# Reading an antibody interface on ureidoglycolate lyase

An arginine on one strand of ureidoglycolate lyase, an enzyme from an Omnitrophica bacterium, is the landmark of this site: two light-chain loops of the starting antibody Fv gather around it. The target sequence may represent a single domain of the enzyme.

Target: MNITAKKINKNNFKKFGWVIEWQGPENKKSKNQFRIVVNDAKVTGWRIAYLIVREKRINRLERHPYSMESFEPVKGKSILYVSTQKKPRDIEAFILDKPIVLKKGIWHGIVTLGQQAHVKITENNTVHMRILELDEWIPAKSKRGLK

Starting Fv: VH: QVQLQESGPGLVKPSETLSLTCTVSGGPILSRDYSWGWIRQPPGKGLEWIGSIFFGGITEYNPSLKSRVTISVDTSKNQFSLKMNSMTAADTAVYYCARSRVLRGSYNGGRQQYPVDYWGQGTLVTVSS VL: QSALTQPPSVSGAPGQRVAISCTGSSANIDDSGNVHWYQQLPRTAPKLLIYGNSKRPSGVPDRFSGSQSGTSASLVITGLQPEDEADYFCQSLDLRLKAVVFGTGTKVTVL

Predicted starting complex, target first:
Amino acid sequence: MNITAKKINKNNFKKFGWVIEWQGPENKKSKNQFRIVVNDAKVTGWRIAYLIVREKRINRLERHPYSMESFEPVKGKSILYVSTQKKPRDIEAFILDKPIVLKKGIWHGIVTLGQQAHVKITENNTVHMRILELDEWIPAKSKRGLK
Amino acid sequence: QVQLQESGPGLVKPSETLSLTCTVSGGPILSRDYSWGWIRQPPGKGLEWIGSIFFGGITEYNPSLKSRVTISVDTSKNQFSLKMNSMTAADTAVYYCARSRVLRGSYNGGRQQYPVDYWGQGTLVTVSS
Amino acid sequence: QSALTQPPSVSGAPGQRVAISCTGSSANIDDSGNVHWYQQLPRTAPKLLIYGNSKRPSGVPDRFSGSQSGTSASLVITGLQPEDEADYFCQSLDLRLKAVVFGTGTKVTVL
């Protein structure tokens, strides 16, 4: 399965989640500026994990039907694969070049482009998971002309 | 080919502890790809999952039974076992040991039990005074 | 834990088609391949018949098929044979209960 990876922006990532970035103009006359990007008022506990991605290909996706999850790049290059719950096999690929938060129930998986990539994860303390086996490995093979 | 065989007493008195053992042949019990479990069936009734044990000694139990169930593995004997405390007449059933495939998360330590691909022949346990 | 509901019985004449439903919820049935089916012949252990909603293990005749739609799954037997007279159970993993759950069971009678 060949899926061309693209750079993340708020428009192309909108159906999968939020991009953690400042939206709109900055006020250069302010000392500090602050904005909540996403919250879940019903969460009673959360945790921060550190992920070292060494897998270059995956044949599985997972989803968390009751919780959100961030993927916040620290170093190295990785590809985030995502699909909606209703269309699990309609997979889109994103270069994880910005921190994001996934909506509840989004199918997802991650691979590294190099030897390894480092990603910070924030999520609920309790996480429920469903796993989808894919018929093929992603990515199939490396090709020139990355987007 | 993997085979599973239950062994243990067929009769248990009320309030006592049931102890069953499952002997695995045709393959090693120590595997990240399989879990080992117990399922019971009261006579003429349906199937009830009791619990499973995964690689590394991690257990999951049916919430309705969790307080009185322990599952363990003896890798040197290629066996796993069930202990169920405080038996009552409602626990009379055929007890099956089982192997299930395990799906593992692609980037984390998550584990998900999948189909049971091998069943033991079952052993009837009657709870009676 | 009867989180998966099946009809208690279905019947058909030899050669006919019968269908067995397994009705659940979003916590236990979806299109990720999380429903499995077992055949239990009289006085025997269950045997895996269908897994991953629709996949057939080696040795299972192709007259057995499985499918899933929404929060329901279905096992279909075409060309019904006398030896298909058995109990049939669906099974899934319920995410809310964190438990393996079996359906209530269906007795198939061949007339």

All structures here are modelled, and every effect on binding is a computed judgment of the modelled interface, with nothing measured. The prefixes H: and L: mark the antibody's heavy and light chains, and unprefixed residues belong to the target. Numbering is sequential along each chain and follows no antibody scheme.

The landmark arginine is R130. It forms a salt bridge with L:D30, lies against L:S32, L:N34 and L:L95, and hydrogen-bonds to the backbones of L:A27 and L:L93. From CDR-H3, H:Y107 nestles among L51, F71, H108, I110 and I121, with hydrogen bonds to E62, E69 and H108.

Each variant is made from, and compared with, the incumbent, meaning the best design so far.

## Variant 1

H:S106E/L:D31N/L:L93I/L:L95F is predicted to diminish binding. In CDR-L3, phenylalanine at L:95 keeps the leucine's contacts with P65 and R130 and adds Y66 and H128. L:N31 gains a hydrogen bond to the Q85 backbone, and H:E106 bonds to E62 through its own backbone.

However, L:I93 loses the backbone bond to R130, and H:Y107 trades its bonds to E62, E69 and H108 for one to the I110 backbone. These polar losses may outweigh the added packing.

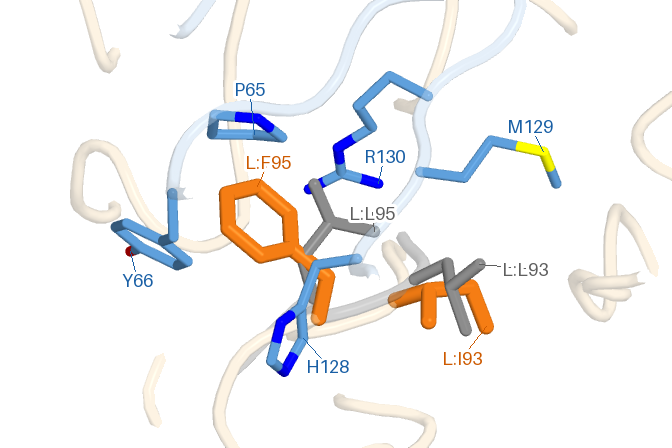
L:L95F and L:L93I beside P65, Y66, H128, M129 and R130, with old side chains in gray, new ones in orange and target residues in blue. Only one of the repeated predictions is pictured each time, with dashes for its possible hydrogen bonds; the text counts only contacts that most of the models share.

## Variant 2

H:L103K/L:L93F scores below the incumbent. Lysine rests on I131 and E133 as the leucine did, and L:F93 retains the backbone bond to R130. What disappears is the neighboring salt bridge from H:R101 to E133. The new positive charge may disturb that pair without supplying a bridge of its own.

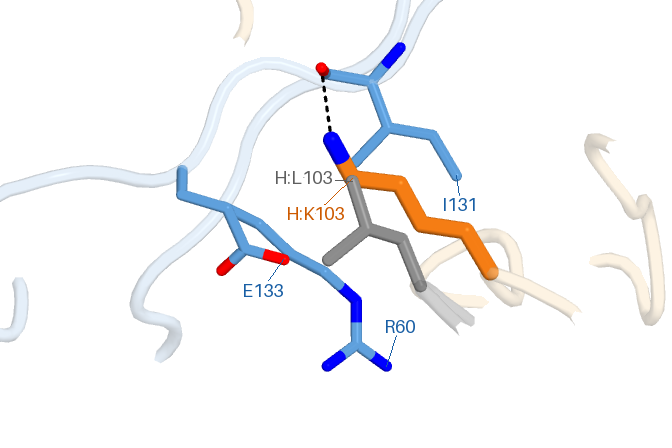
H:L103K with R60, I131 and E133.

## Variant 3

H:G105E/H:R111K/L:S32H/L:N34L is predicted to weaken binding sharply. The model cannot place this Fv reliably, so we must reason from the old contacts. In CDR-L1, L:S32 lies against W107 and R130, where histidine may be too bulky, and L:N34L removes a polar group beside R130. In CDR-H3, H:G105E puts an acid near E62, inviting repulsion.

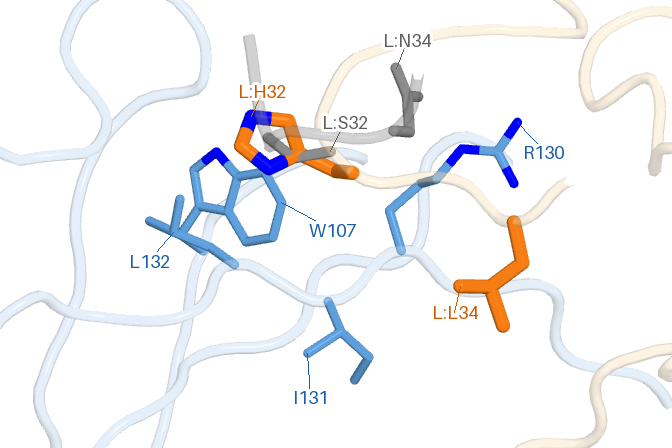
L:S32H and L:N34L with W107, R130, I131 and L132.

## Variant 4

The calculation strongly disfavors H:R101N/H:L103Q/H:R104F/H:G110S, and no dependable complex emerges. Asparagine cannot reproduce the H:R101 salt bridge to E133, and glutamine offers I131 a more polar partner than leucine. H:R104 bonds to R60 through its backbone, which phenylalanine could in principle still do. Any of these CDR-H3 replacements might also alter the loop's shape.

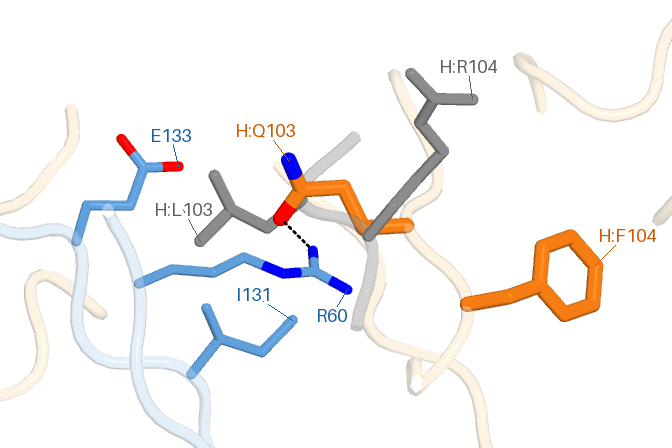
H:L103Q and H:R104F with R60, I131 and E133.

## Variant 5

H:L103F/H:Y107R/L:L95M/L:R96S scores far below the incumbent, with the binding position left uncertain. H:Y107R is a natural suspect. Arginine might seem suited to E62 and E69, but the tyrosine also presents a flat ring to L51, F71 and I110, which a flexible, charged chain would imitate poorly. The accompanying replacements prevent a firm attribution.

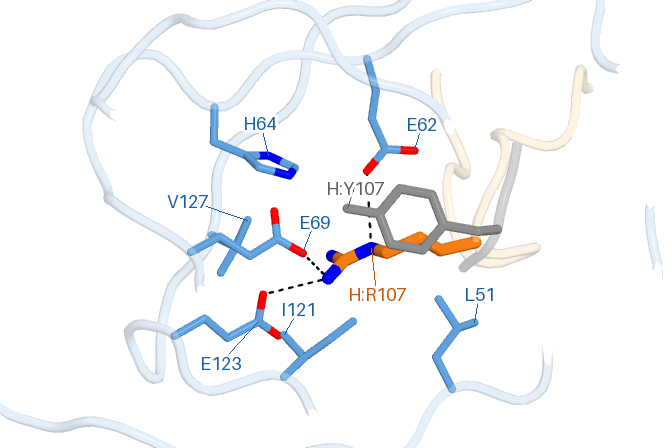
H:Y107R among L51, E62, H64, E69, I121, E123 and V127.

## Variant 6

H:Y114H/L:N34L/L:L95Y/L:R96Y is predicted to be very harmful, and the Fv finds no convincing placement. H:Y114 only grazes E133, and L:R96 has no stable partner, so their contacts explain little. Adjacent tyrosines may crowd CDR-L3 near P65, while L:N34L again puts a nonpolar side chain beside R130.

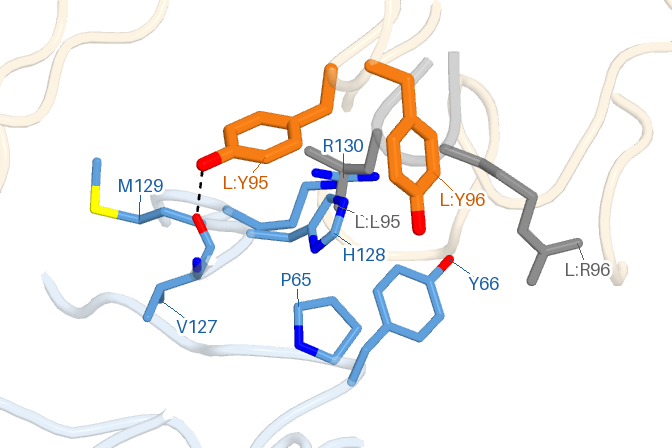
L:L95Y and L:R96Y with P65, Y66, V127, H128, M129 and R130.

## Variant 7

For H:R101K/L:L95F, the prediction is weaker binding. Lysine preserves the charge at H:101 but only brushes E133, perhaps because it lacks arginine's reach and forked tip. L:F95 keeps R130 and loses P65, unlike the same residue in variant 1. New hydrogen bonds from H:Y114 to E133 and from L:R96 to Y66 apparently do not compensate.

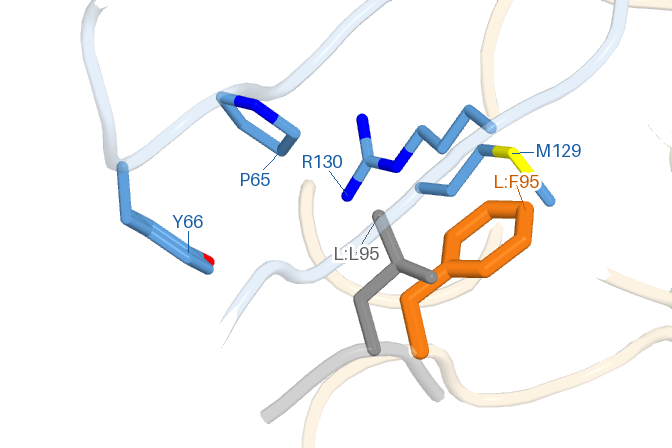
L:L95F with P65, Y66, M129 and R130.

## Variant 8

H:L103N/H:S106T/H:Y107V/L:D30N is heavily disfavored by the calculation, which yields no trustworthy arrangement. Valine has neither the length nor the hydroxyl of H:Y107. L:D30N preserves shape but removes the charge that pairs with R63 and R130. Both chains therefore probably lose a point of attachment.

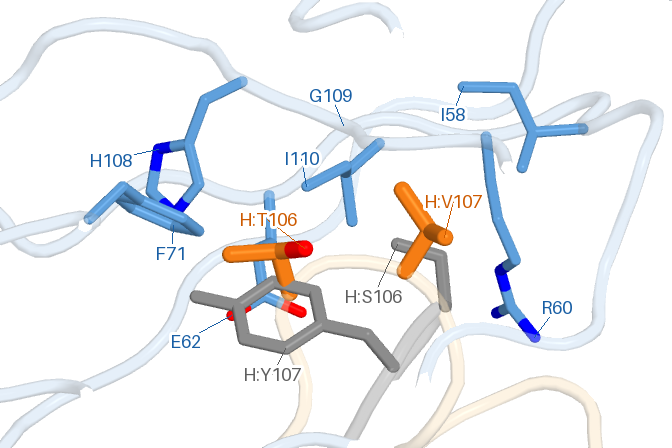
H:Y107V and H:S106T with I58, R60, E62, F71, H108, G109 and I110.

## Variant 9

H:Y107W/L:N28F/L:L93F/L:L95K is predicted to diminish binding greatly, leaving the docking unresolved. Tryptophan is aromatic, but it is wider than tyrosine and has no hydroxyl to offer E62, E69 or H108. Meanwhile, L:L95K brings a positive charge close to R130. Either could contribute.

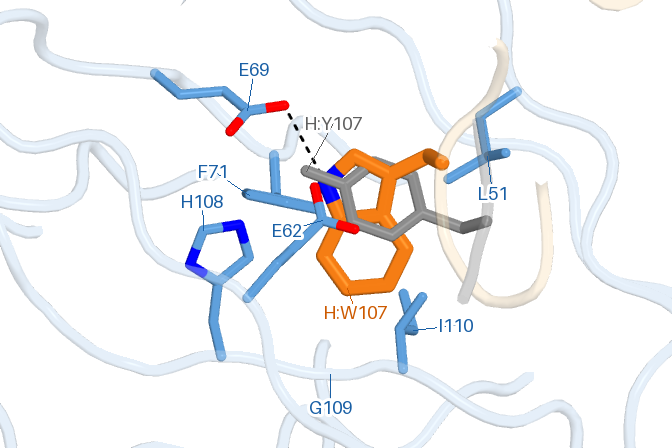
H:Y107W among L51, E62, E69, F71, H108, G109 and I110.

## Variant 10

H:R104S/H:G105L/L:N28L/L:L95D falls far below the incumbent in score, without a reliable bound structure. Aspartate near R130 looks attractive on charge alone, yet it sacrifices the nonpolar surface that L:L95 lays on P65. Leucine at H:105 may also need more room than exists near E62 and I131.

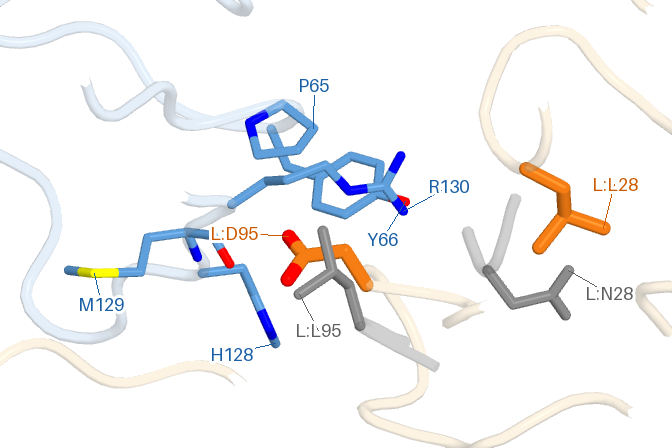
L:L95D and L:N28L with P65, Y66, H128, M129 and R130.

## Variant 11

A large loss of binding is predicted for H:R104E/H:N108W/L:D30W/L:L95T, whose placement is also in doubt. H:N108 normally hydrogen-bonds to E62, and L:D30 pairs with R63 and R130. Tryptophan at these positions substitutes large rings for compact polar groups, probably costing both fit and complementarity.

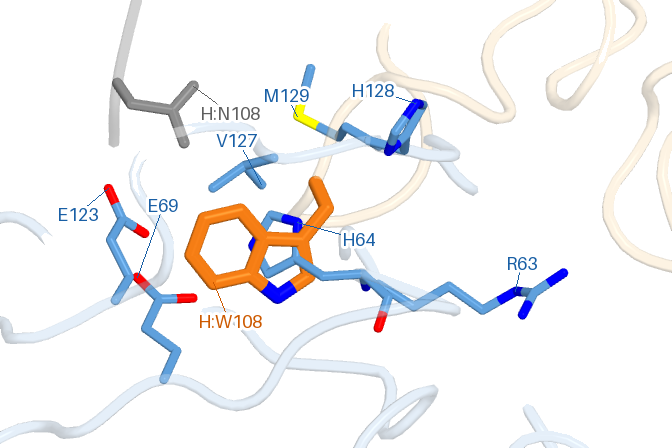
H:N108W, with the variant laid onto the earlier design's pose, near R63, H64, E69, E123, V127, H128 and M129.

## Variant 12

L:D30G/L:N34A is predicted to be severely harmful, and the model settles on no credible complex. Both replacements shrink CDR-L1 side chains, making crowding an unlikely cause. Glycine removes the carboxylate serving R63 and R130, and alanine trims the surface against R130. Since CDR-H3 is unchanged, the result suggests that it cannot secure the complex without this light-chain support.

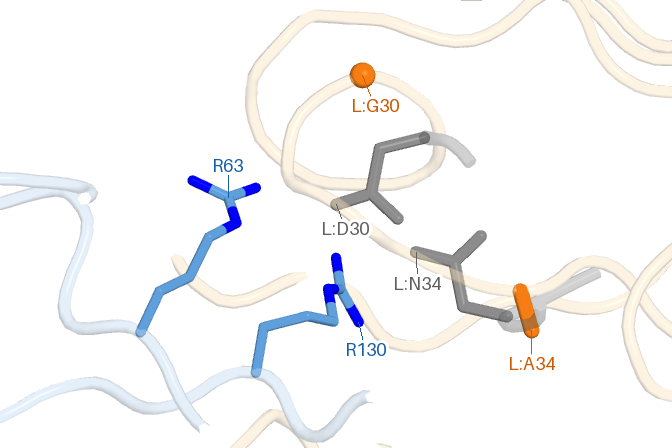
L:D30G and L:N34A, with the variant laid onto the earlier design's pose, beside R63 and R130.

## Variant 13

The calculation weighs heavily against H:Y107L/H:R111I/H:Q112N/L:L95Q and gives no well-defined binding mode. Leucine keeps H:107 hydrophobic but cannot make the tyrosine's side-chain hydrogen bonds. H:Q112 rests on I131 and bonds to its backbone, which the shorter asparagine may fail to reach.

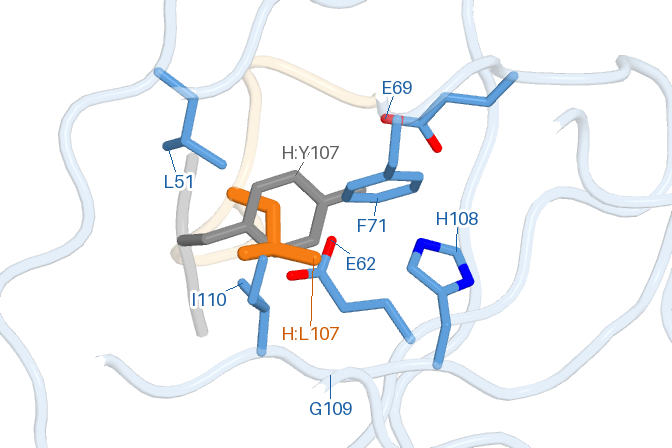
H:Y107L among L51, E62, E69, F71, H108, G109 and I110.

## Variant 14

H:G105A/L:N28T is predicted to boost binding and becomes the incumbent. Alanine adds a glancing contact with M129 to the glycine's faint ones with E62 and I131. Threonine, like the asparagine before it, only skims R130. Elsewhere, H:L103 loses its packing against E133, and H:Y107 its bond to E62.

These contacts do not explain the gain. Alanine may steady CDR-H3 by restricting its backbone, but neither replacement is tested alone.

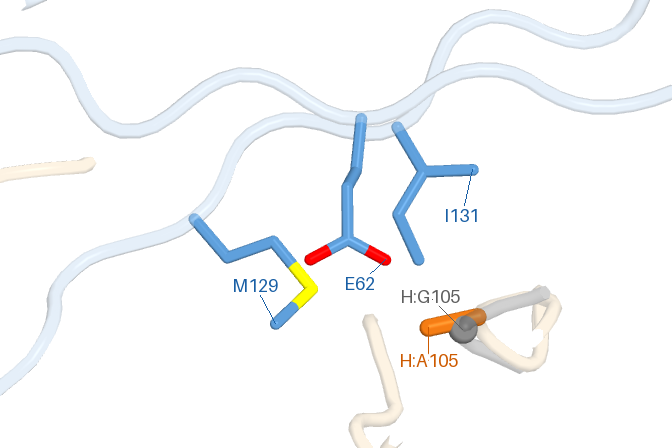
H:G105A with E62, M129 and I131.

## Variant 15

H:Y107K/H:Q112T/L:A27I/L:L95N scores far below the new incumbent and cannot be docked with confidence. Lysine, like arginine earlier, offers charge at the expense of ring packing. Threonine shortens the reach toward I131, and isoleucine adds bulk where the L:A27 backbone meets R130. Asparagine makes L:95 polar where leucine now touches P65, H128 and M129.

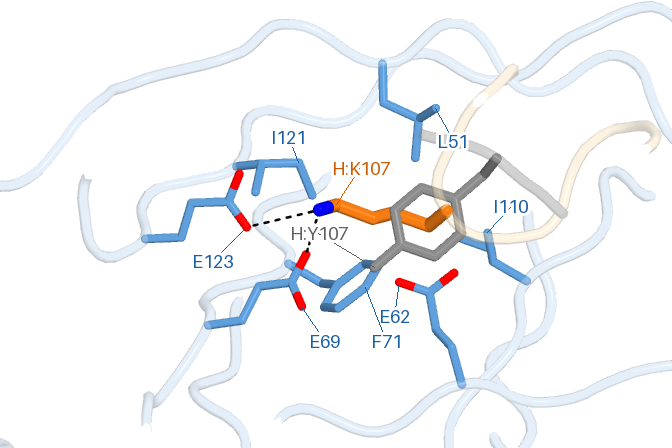
H:Y107K among L51, E62, E69, F71, I110, I121 and E123.

## Variant 16

H:F55Y/H:G110Y/H:P115Y/L:L95I is predicted to strengthen binding, and its replacements are carried forward. Where glycine merely brushed M129, H:Y110 lies against it and hydrogen-bonds to R47. L:I95 keeps P65 and M129, adds R130, and bonds to H128 through its backbone. Nearby, H:L103 regains E133, H:S106 settles against I58, and H:Q112 bonds to the M129 backbone.

Neither H:55 nor H:115 contacts the target steadily, before or after. H:Y110 and L:I95 are thus the plausible contributors, although their effects cannot be separated.

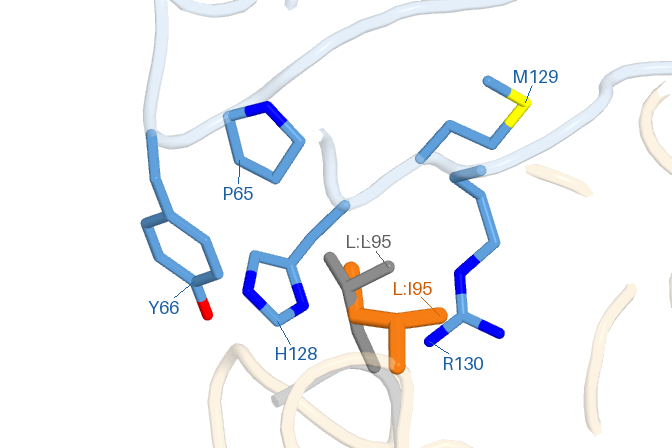
L:L95I with P65, Y66, H128, M129 and R130.

## The resulting design

The best design overall is variant 16, which carries H:F55Y/H:G105A/H:G110Y/H:P115Y/L:N28T/L:L95I. It scores above the start, and its predicted interface has moderate confidence.

Final Fv: VH: QVQLQESGPGLVKPSETLSLTCTVSGGPILSRDYSWGWIRQPPGKGLEWIGSIFYGGITEYNPSLKSRVTISVDTSKNQFSLKMNSMTAADTAVYYCARSRVLRASYNGYRQQYYVDYWGQGTLVTVSS VL: QSALTQPPSVSGAPGQRVAISCTGSSATIDDSGNVHWYQQLPRTAPKLLIYGNSKRPSGVPDRFSGSQSGTSASLVITGLQPEDEADYFCQSLDIRLKAVVFGTGTKVTVL

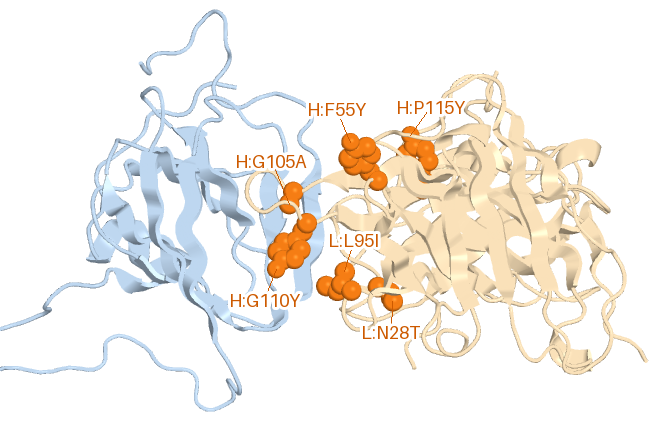
The whole final complex, with the target in pale blue, the binder in pale orange and side chains that differ from the start as orange spheres.

## What this target wants

The predictions favor tyrosine at H:107, with its ring among L51, F71 and I110 and hydrogen bonds to E69 and H108. Every variant with a basic, aliphatic or larger aromatic residue there scores far lower, though always with other replacements present.

They also favor an acid at L:30 for R63 and R130, supported by the compact, polar L:S32 and L:N34. Backbone bonds from L:A27 and L:L93 complete the hold on R130. At L:95, the preferred designs have leucine or isoleucine against P65, while aromatic, polar and charged alternatives appear only in disfavored variants.

Elsewhere in CDR-H3, the favored pattern is leucine at H:103 against I131, asparagine at H:108 for E62, and glutamine at H:112 to reach the strand backbone. A small alanine suits H:105, whereas H:110 has room for a tyrosine spanning M129 and R47. The H:R101 salt bridge is lost in variants 2 and 7, but it is absent from the final interface too, so it seems less central.

On this computed evidence, avoid stripping the polar side chains around R130, crowding H:105, or giving up the H:Y107 ring for a nominal charge match.